Minibinder substitutions against a Providencia hydrogenase-2 assembly chaperone

The starting design is a helical minibinder of 94 residues that rests mainly its first two helices against the target, the hydrogenase-2 assembly chaperone from Providencia. All structures and effects on binding described here are computed predictions, not laboratory measurements.

Target sequence: MSDDIKGYEANPRPLVEAAFQRVVEQSMHDLSFLHPTMPVYASDFVLFEHQWVGVVITPWMLSAVILPGPEQYWQRRSVGDKLGLILPYGEMTYTVGELEGLTQYLACSLMSPLDKGLSIEQGIHLVDDCRRILLSLPVSDPNIPQSPARRALFARHLKGA

Starting design: SDKTTKILFKIIYNLGKDNAQMMVGLGQNAFLLHKDKATTKQFLDLLQYVAATSPGEFDAKNVVRFLDHNAEVIKKADAEGYDKARAAMKKAAQ

In silico complex, binder last:
């Protein structure tokens, strides 16, 4: 409780963009794998099962990002720890990250490194598309419950590898 | 664009490389998001791929119902691909 990470009451998108932009300015220069023109851009963040979920693109990667939501508290973990999150489609592995200006967050790499042939417009569309497809449920089975319990992003007390 | 669509599906293949159910679900979501010709063709290719590489590892009956529900849109974009994917899914459902 006292060392728990309190979640964000407001949409954290501006904080996410600022945090990754700071990484660009402070440390991500002159590396051969960097996309030459791609900016930092985040999708809108949406609440899913009480967590903020969005997608971010930077000069070096495209990633899903999960942050604690309103009235939520996360246990602090070691950076680099891996968590399995159970989705309707199966389990996805997320990595604990931490950046100045953000709480700890969970990240799942979608593309690293970036395709250097992407235009900025294509990158932005990809960010928005990925956020939408990752949060949608399959439509074709009316017997699948629509409750948040089926779409839990956190595995119940799953131990890391 | 066709390039963006190909990259989106490359991401889907990578996320689902060890999880056929996830690959199919994300493919369905991509189809529903766009429903254009390029996305439909990529989705039908994905279904044939997963039927060949991972039969029995996903809900193929669900996919057959999905294809039937969306048949008009999908056939308009690629009637031959629809027939091939549906046949592959029916076989995988058995």
């Amino acid at each position: 409780m006292s060392d728990d990470i309190k979640g964000y009451e407001a949409n954290p998108r501006p904080l996410v963009e600022a945090a990754f932009q700071r990484v660009v300015e402070q440390s991500m220069h002159d590396l051969s794998f960097l996309h030459p023109t791609m900016p930092v851009y985040a999708s809108d963040f949406v609440l899913f099962e009480h967590q903020w979920v969005g997608v971010v693109i930077t000069p070096w990667m495209l990633s899903a990002v999960i942050l604690p939501g309103p009235e939520q508290y996360w246990q602090r973990r070691s950076v680099g720890d891996k968590l399995g999150l159970i989705l309707p489609y199966g389990e996805m592995t997320y990595t604990v990250g931490e950046l100045e200006g953000l709480t700890q967050y969970l990240a799942c790499s979608l593309m690293s490194p970036l395709d250097k042939g992407l235009s900025i417009e294509q990158g932005i569309h990809l960010v928005d598309d990925c956020r939408r497809i990752l949060l949608s449920l399959p439509v074709s089975d009316p017997n699948i419950p629509q409750s948040p319990a089926r779409r839990a992003l956190f595995a119940r007390h799953l131990k890391g590898a | 664009s066709d390039k963006t669509t190909k990259i989106l599906f490359k991401i889907i293949y990578n996320l689902g490389k060890d999880n056929a159910q996830m690959m199919v679900g994300l493919g369905q979501n991509a189809f529903l998001l766009h429903k254009d010709k390029a996305t439909t063709k990529q989705f039908l290719d994905l279904l044939q791929y997963v039927a060949a590489t991972s039969p029995g590892e996903f809900d193929a009956k669900n996919v057959v119902r999905f294809l039937d529900h969306n048949a008009e849109v999908i056939k308009k974009a690629d009637a031959e691909g629809y027939d091939k994917a549906r046949a592959a899914m029916k076989k995988a459902a058995q």

On binder helix 1, I7, L8, I11, I12 and L15 cover a largely hydrophobic target surface that includes L110, M111, L118, L126 and I133. On helix 2, M22 lies against target Y89, G90 and M92, and L26 meets target L134. Binder N29 hydrogen bonds to target Y89 and the backbone of I133 and S136, and H34 to target D129. From helix 4, N62 touches target S140 and R65 forms a salt bridge with target D141. Each variant is made from and compared with the parent, the best design so far.

1. Y13->R + H69->R scores above the starting design and becomes the parent. Binder position 13 has no stable target contact before or after, while R69 just reaches target V139, which binder L32 stops touching. These small changes do not readily explain the gain.

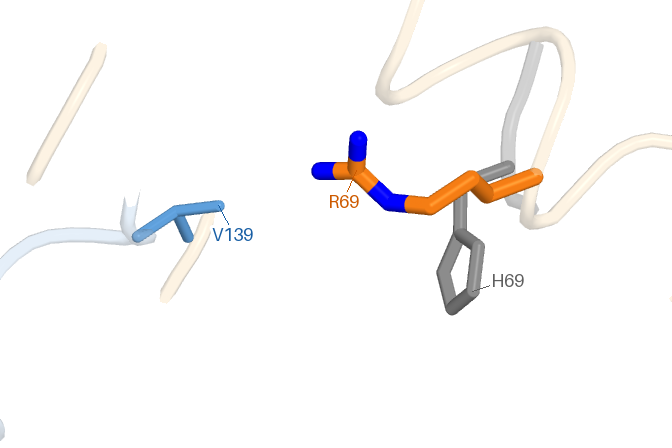
H69->R beside target V139, with the old side chain in gray, the new one in orange and target residues in blue. Here and below, any dashes link polar atoms that lie close in one sampled model; the discussion ignores those that don't recur across predictions.

2. With I7->E + L26->K + F66->T, predicted affinity falls sharply. E7 loses the contact I7 makes with target L118 and puts a negative charge near target D115. K26 trades target L134 for I133, T66 gives up target V139, and the binder shifts. Charge repulsion and lost hydrophobic contact are plausible causes, though the substitutions cannot be separated.

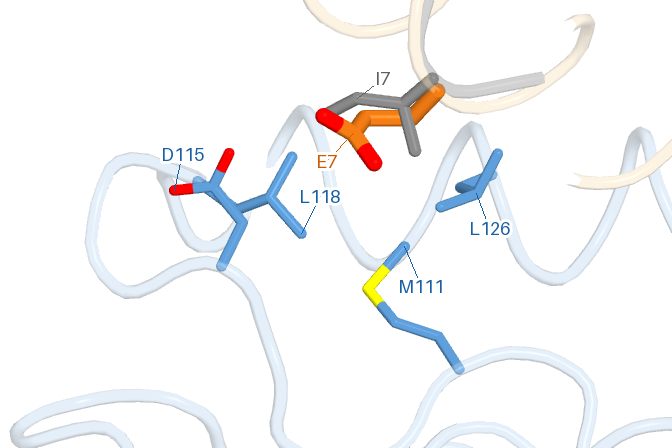
I7->E with target M111, D115, L118 and L126.

3. L26->F + N29->T + H34->R scores below the parent. F26 adds contact with target I133, and R34 turns the hydrogen bond to target D129 into a salt bridge. T29 bonds to target S136 but loses the asparagine's bonds to target Y89 and the I133 backbone, while binder L8 and L33 come away from target D129. The new contacts apparently do not repay these losses.

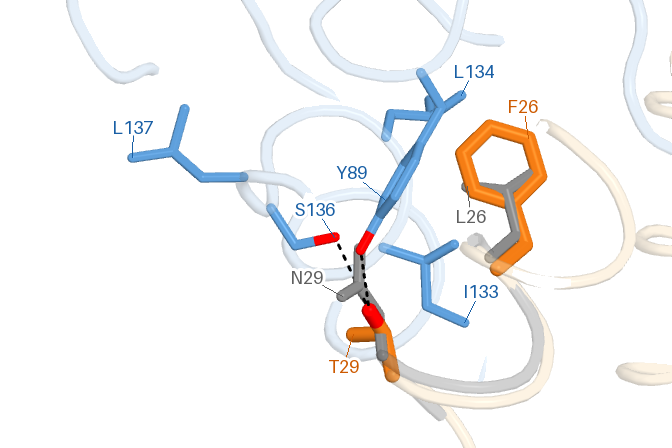
N29->T and L26->F with target Y89, I133, L134 and S136.

4. I11->E is expected to hurt badly. The parent's isoleucine rests against target L110, whereas the variant cannot be placed reliably on the target. As this is the only substitution, the likely cause is the cost of burying a carboxylate against a hydrophobic surface.

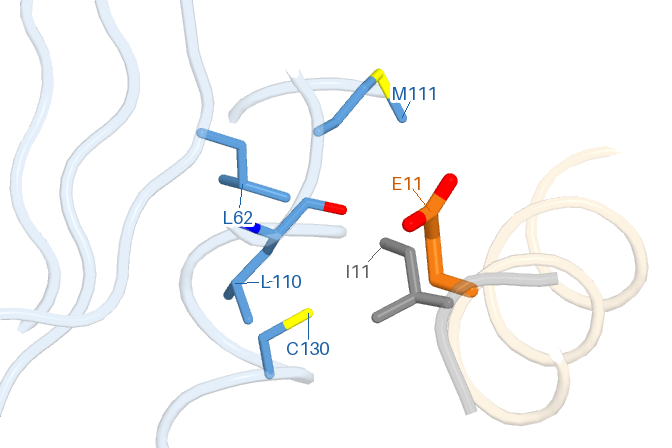
I11->E with target L62, L110, M111 and C130.

5. For I11->Y + L26->I, computed binding goes down steeply. The parent sets I11 against target L110 and L26 against target Y89 and L134, but the variant's position is too uncertain to assign contacts. A bulky tyrosine or a beta-branched isoleucine may fit its site poorly.

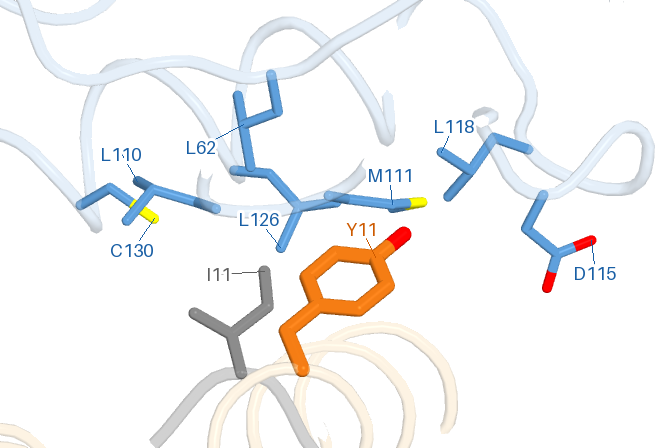
I11->Y with target residues including L110, M111, L126 and C130.

6. H34->F scores far below the parent. Phenylalanine still touches target D129 but cannot make the histidine's hydrogen bond, and binder L8 loses contact with that aspartate. Despite added packing elsewhere, leaving the carboxylate facing a nonpolar ring appears costly.

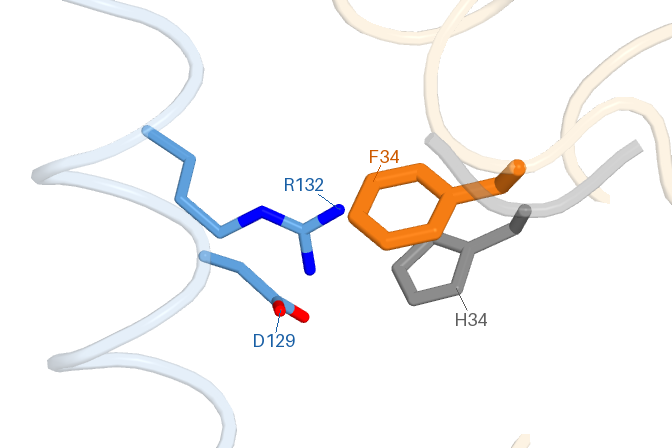
H34->F with target D129 and R132.

7. Predicted affinity falls a long way with L8->G + D59->N. The leucine lies against target D129 and I133, while glycine only grazes target L126, and binder I12 also loses target I133. Position 59 has no lasting target contact in either form. The glycine is therefore the likelier cause, since it removes hydrophobic bulk and tends to destabilize helices.

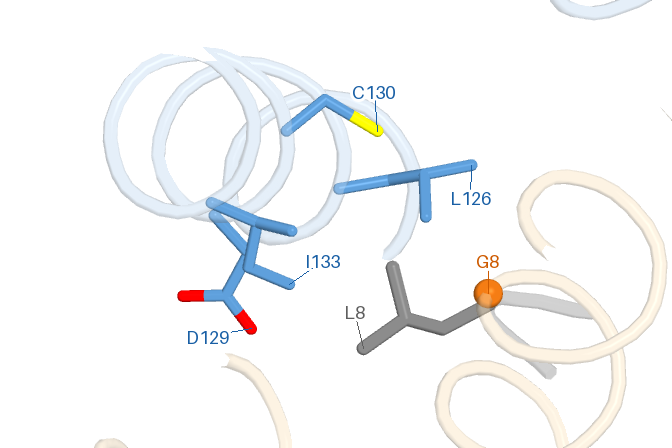
L8->G with target L126, D129, C130 and I133.

8. With N62->H, computed binding goes up, and the substitution joins R13 and R69 in the parent. The asparagine only brushes target D141, whereas histidine lies against target V139 and D141 and hydrogen bonds to the V139 backbone. The gain probably comes from a larger side chain reaching this target loop more fully.

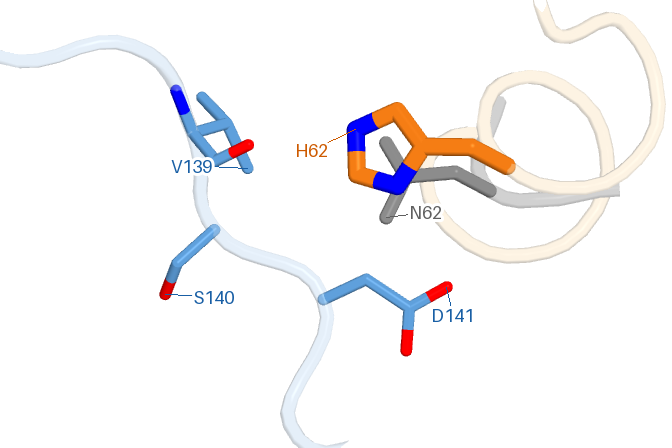
N62->H with target V139, S140 and D141.

9. D18->N + M22->F + L33->V is expected to hurt greatly. F22 keeps the methionine's target neighbors, Y89, G90 and M92, and position 18 still has no stable contact. The shorter V33 exchanges packing against target D129 and R132 for glancing contact with R132 and S136. Binder K3 also loses a salt bridge to target D115. The thinner packing may matter, but no substitution is isolated.

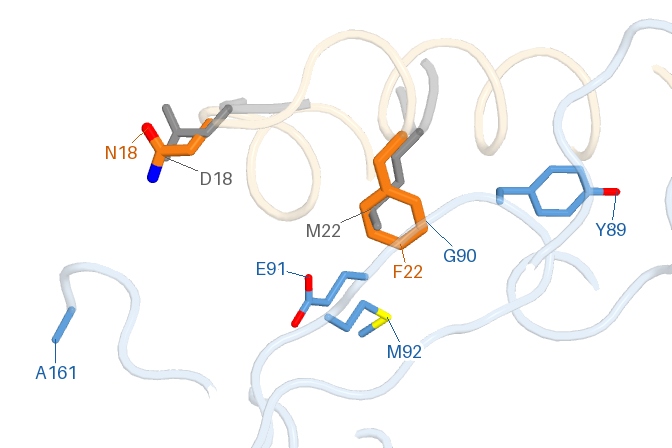
M22->F and D18->N with target Y89, G90, E91, M92 and A161.

10. S1->G + I11->R scores far below the parent. No dependable arrangement of the complex emerges. In the parent, S1 only skims target Q122 while I11 sits against target L110, so a long, charged arginine at that hydrophobic site is the more probable cause.

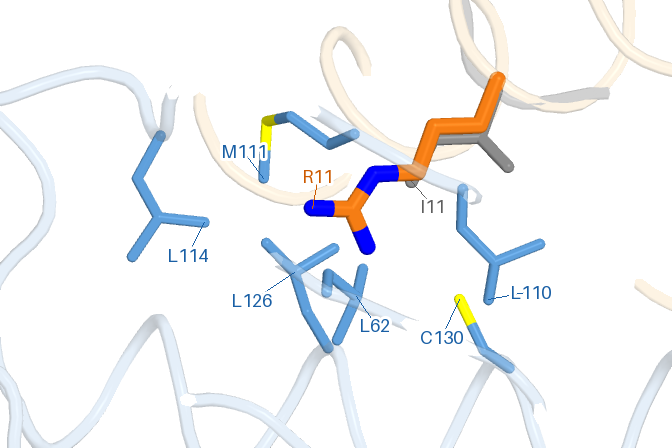
I11->R, overlaid on the parent's pose, with target L110, M111, L126 and C130.

11. D18->N + N19->I sends computed binding sharply down. Position 18 has no persistent target contact either way, and position 19 goes from lightly touching target G90 and E91 to lightly touching E91 alone. The contacts do not explain so large a drop, although the shape of this binder loop could be involved.

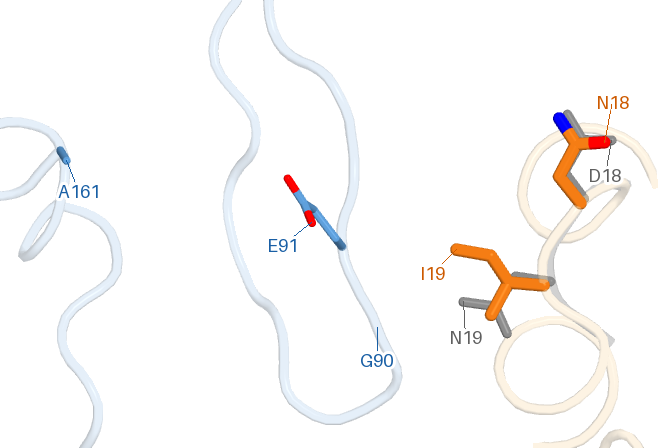
N19->I and D18->N with target G90, E91 and A161.

12. With N29->L + L33->W + R65->I, predicted affinity falls steeply. The variant finds no well-defined seat on the target. Leucine cannot make the side-chain hydrogen bond from N29 to the target I133 backbone, nor isoleucine the salt bridge from R65 to target D141, and tryptophan may crowd target D129 and R132. Any of these could contribute.

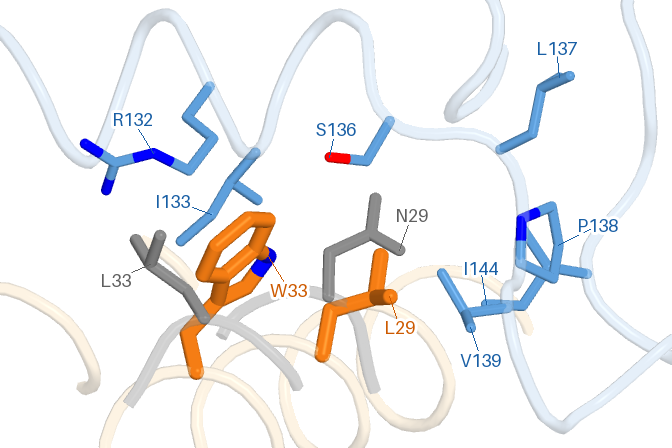
N29->L and L33->W with target R132, I133, S136, L137 and V139.

13. Q21->F + R65->A scores about level with the parent and is not kept. F21 gains contact with target Y89, while A65 loses the salt bridge to target D141 and binder H62 also slips off that residue. Either the salt bridge matters little or the new aromatic contact offsets its loss.

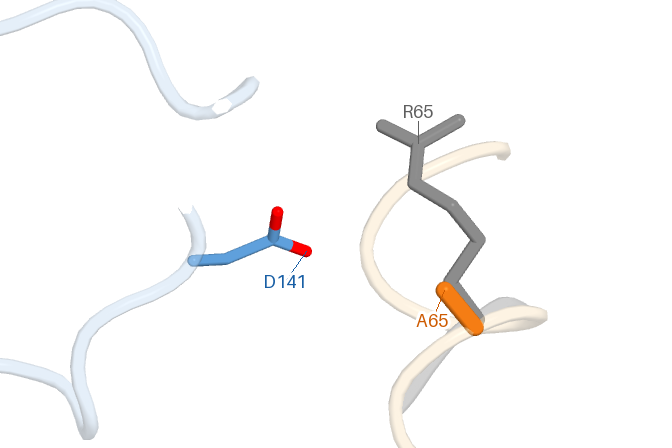
R65->A with target D141.

14. L15->V + M22->R is expected to hurt. V15 keeps target M92 but no longer reaches target L110, which binder I11 also leaves. R22 stays against target Y89 and M92 and adds a hydrogen bond to the E91 backbone, while binder N29 loses its bond to target I133. Uncovering target L110 may outweigh the new bond, though either substitution could be responsible.

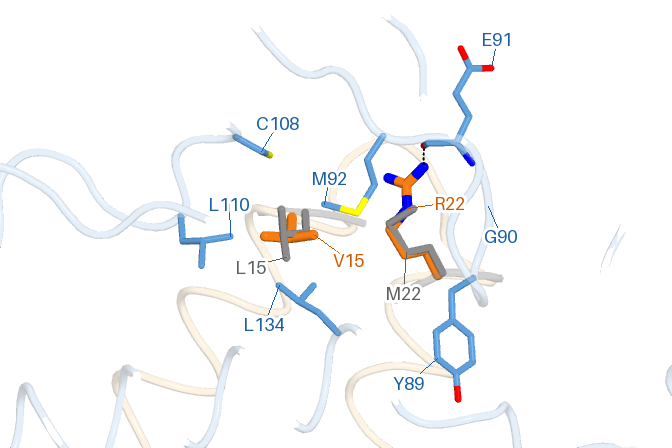
M22->R and L15->V with target Y89, E91, M92 and L110.

15. Computed binding goes far down for I11->Q + M22->A + L26->I. The placement is too doubtful for new contacts to be read. Glutamine brings a polar group to the site facing target L110, alanine removes most of the side chain covering target Y89, G90 and M92, and isoleucine changes the shape offered to target L134. Poorer hydrophobic packing is a reasonable inference.

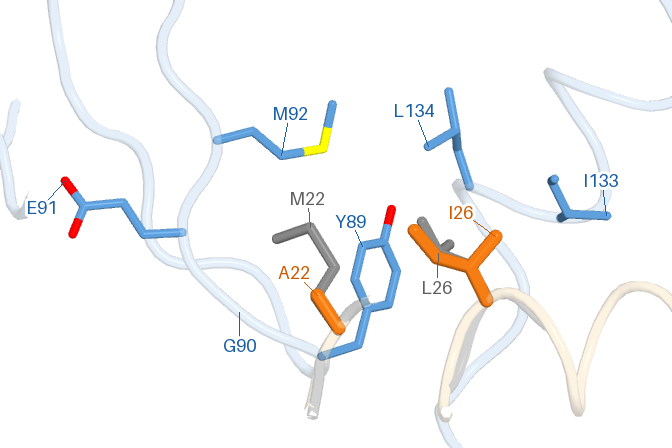
M22->A and L26->I, overlaid on the parent's pose, with target Y89, M92, I133 and L134.

16. H62->Q + R69->K leaves predicted affinity essentially unchanged, and the parent stays. Q62 still lies against target V139 but lacks the backbone hydrogen bond and the contact with target D141. K69 loses the arginine's faint contact with target V139 and S140. This suggests that reaching V139 matters more at binder position 62 than the particular hydrogen bond.

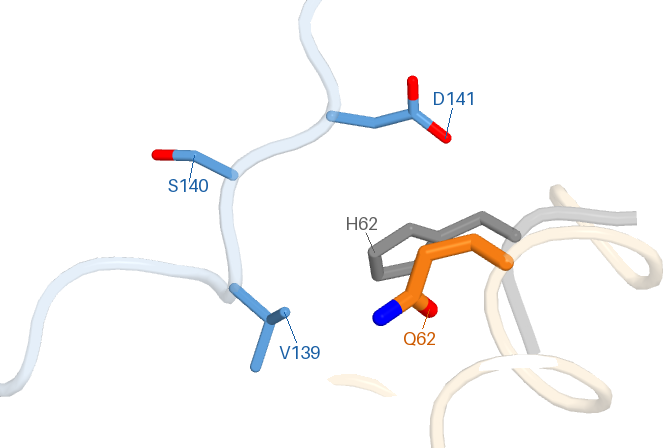
H62->Q with target V139, S140 and D141.

17. Predicted affinity rises with N29->Q + T39->S + V64->L, and all three are kept. Glutamine, one methylene longer than asparagine, stays against target I133 and S136 and gains packing and a hydrogen bond with target Y89. Its backbone partner on the target changes from I133 to L137. Positions 39 and 64 make no stable target contact, so Q29 is the most visible explanation, but its effect is not isolated.

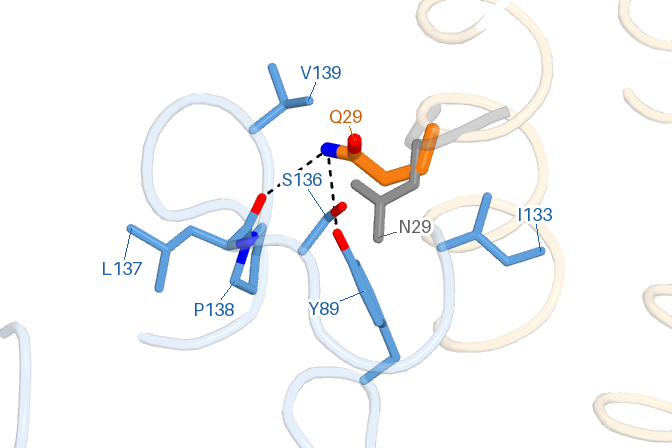
N29->Q with target Y89, I133, S136 and L137.

Variant 17 is the best design overall and scores far above the start in predicted binding. It carries Y13->R + N29->Q + T39->S + N62->H + V64->L + H69->R.

Final design: SDKTTKILFKIIRNLGKDNAQMMVGLGQQAFLLHKDKASTKQFLDLLQYVAATSPGEFDAKHVLRFLDRNAEVIKKADAEGYDKARAAMKKAAQ

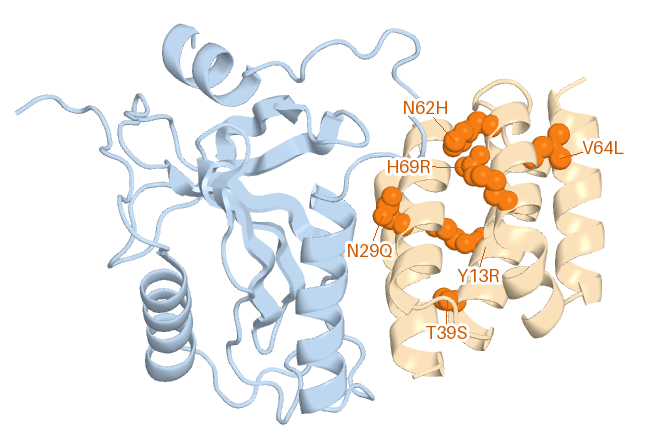
The final complex, with the target in pale blue, the binder in pale orange and side chains that differ from the start as orange spheres.

Against this target, the predictions favor a hydrophobic center with polar contacts around it. Binder I7, L8, I11, I12 and L15 supply aliphatic side chains for the target surface around L110, L126 and I133, and binder M22, L26 and L33 extend the cover to target Y89, M92, L134 and R132. At the edge, the predictions favor a hydrogen-bonding histidine at binder position 34 for target D129, and histidine or perhaps glutamine at 62 to reach target V139. The best design also has a long amide at 29, bridging target Y89 and the L137 backbone.

The clearest things to avoid are a negative charge at binder position 11 and a nonpolar ring at 34, each predicted to be very costly alone. Every variant that replaces I11 loses its reliable placement. On weaker evidence from combined substitutions, the predictions also disfavor charges at 7 and 26, smaller side chains at 8, 15 and 33, and changes to binder loop residues D18 and N19.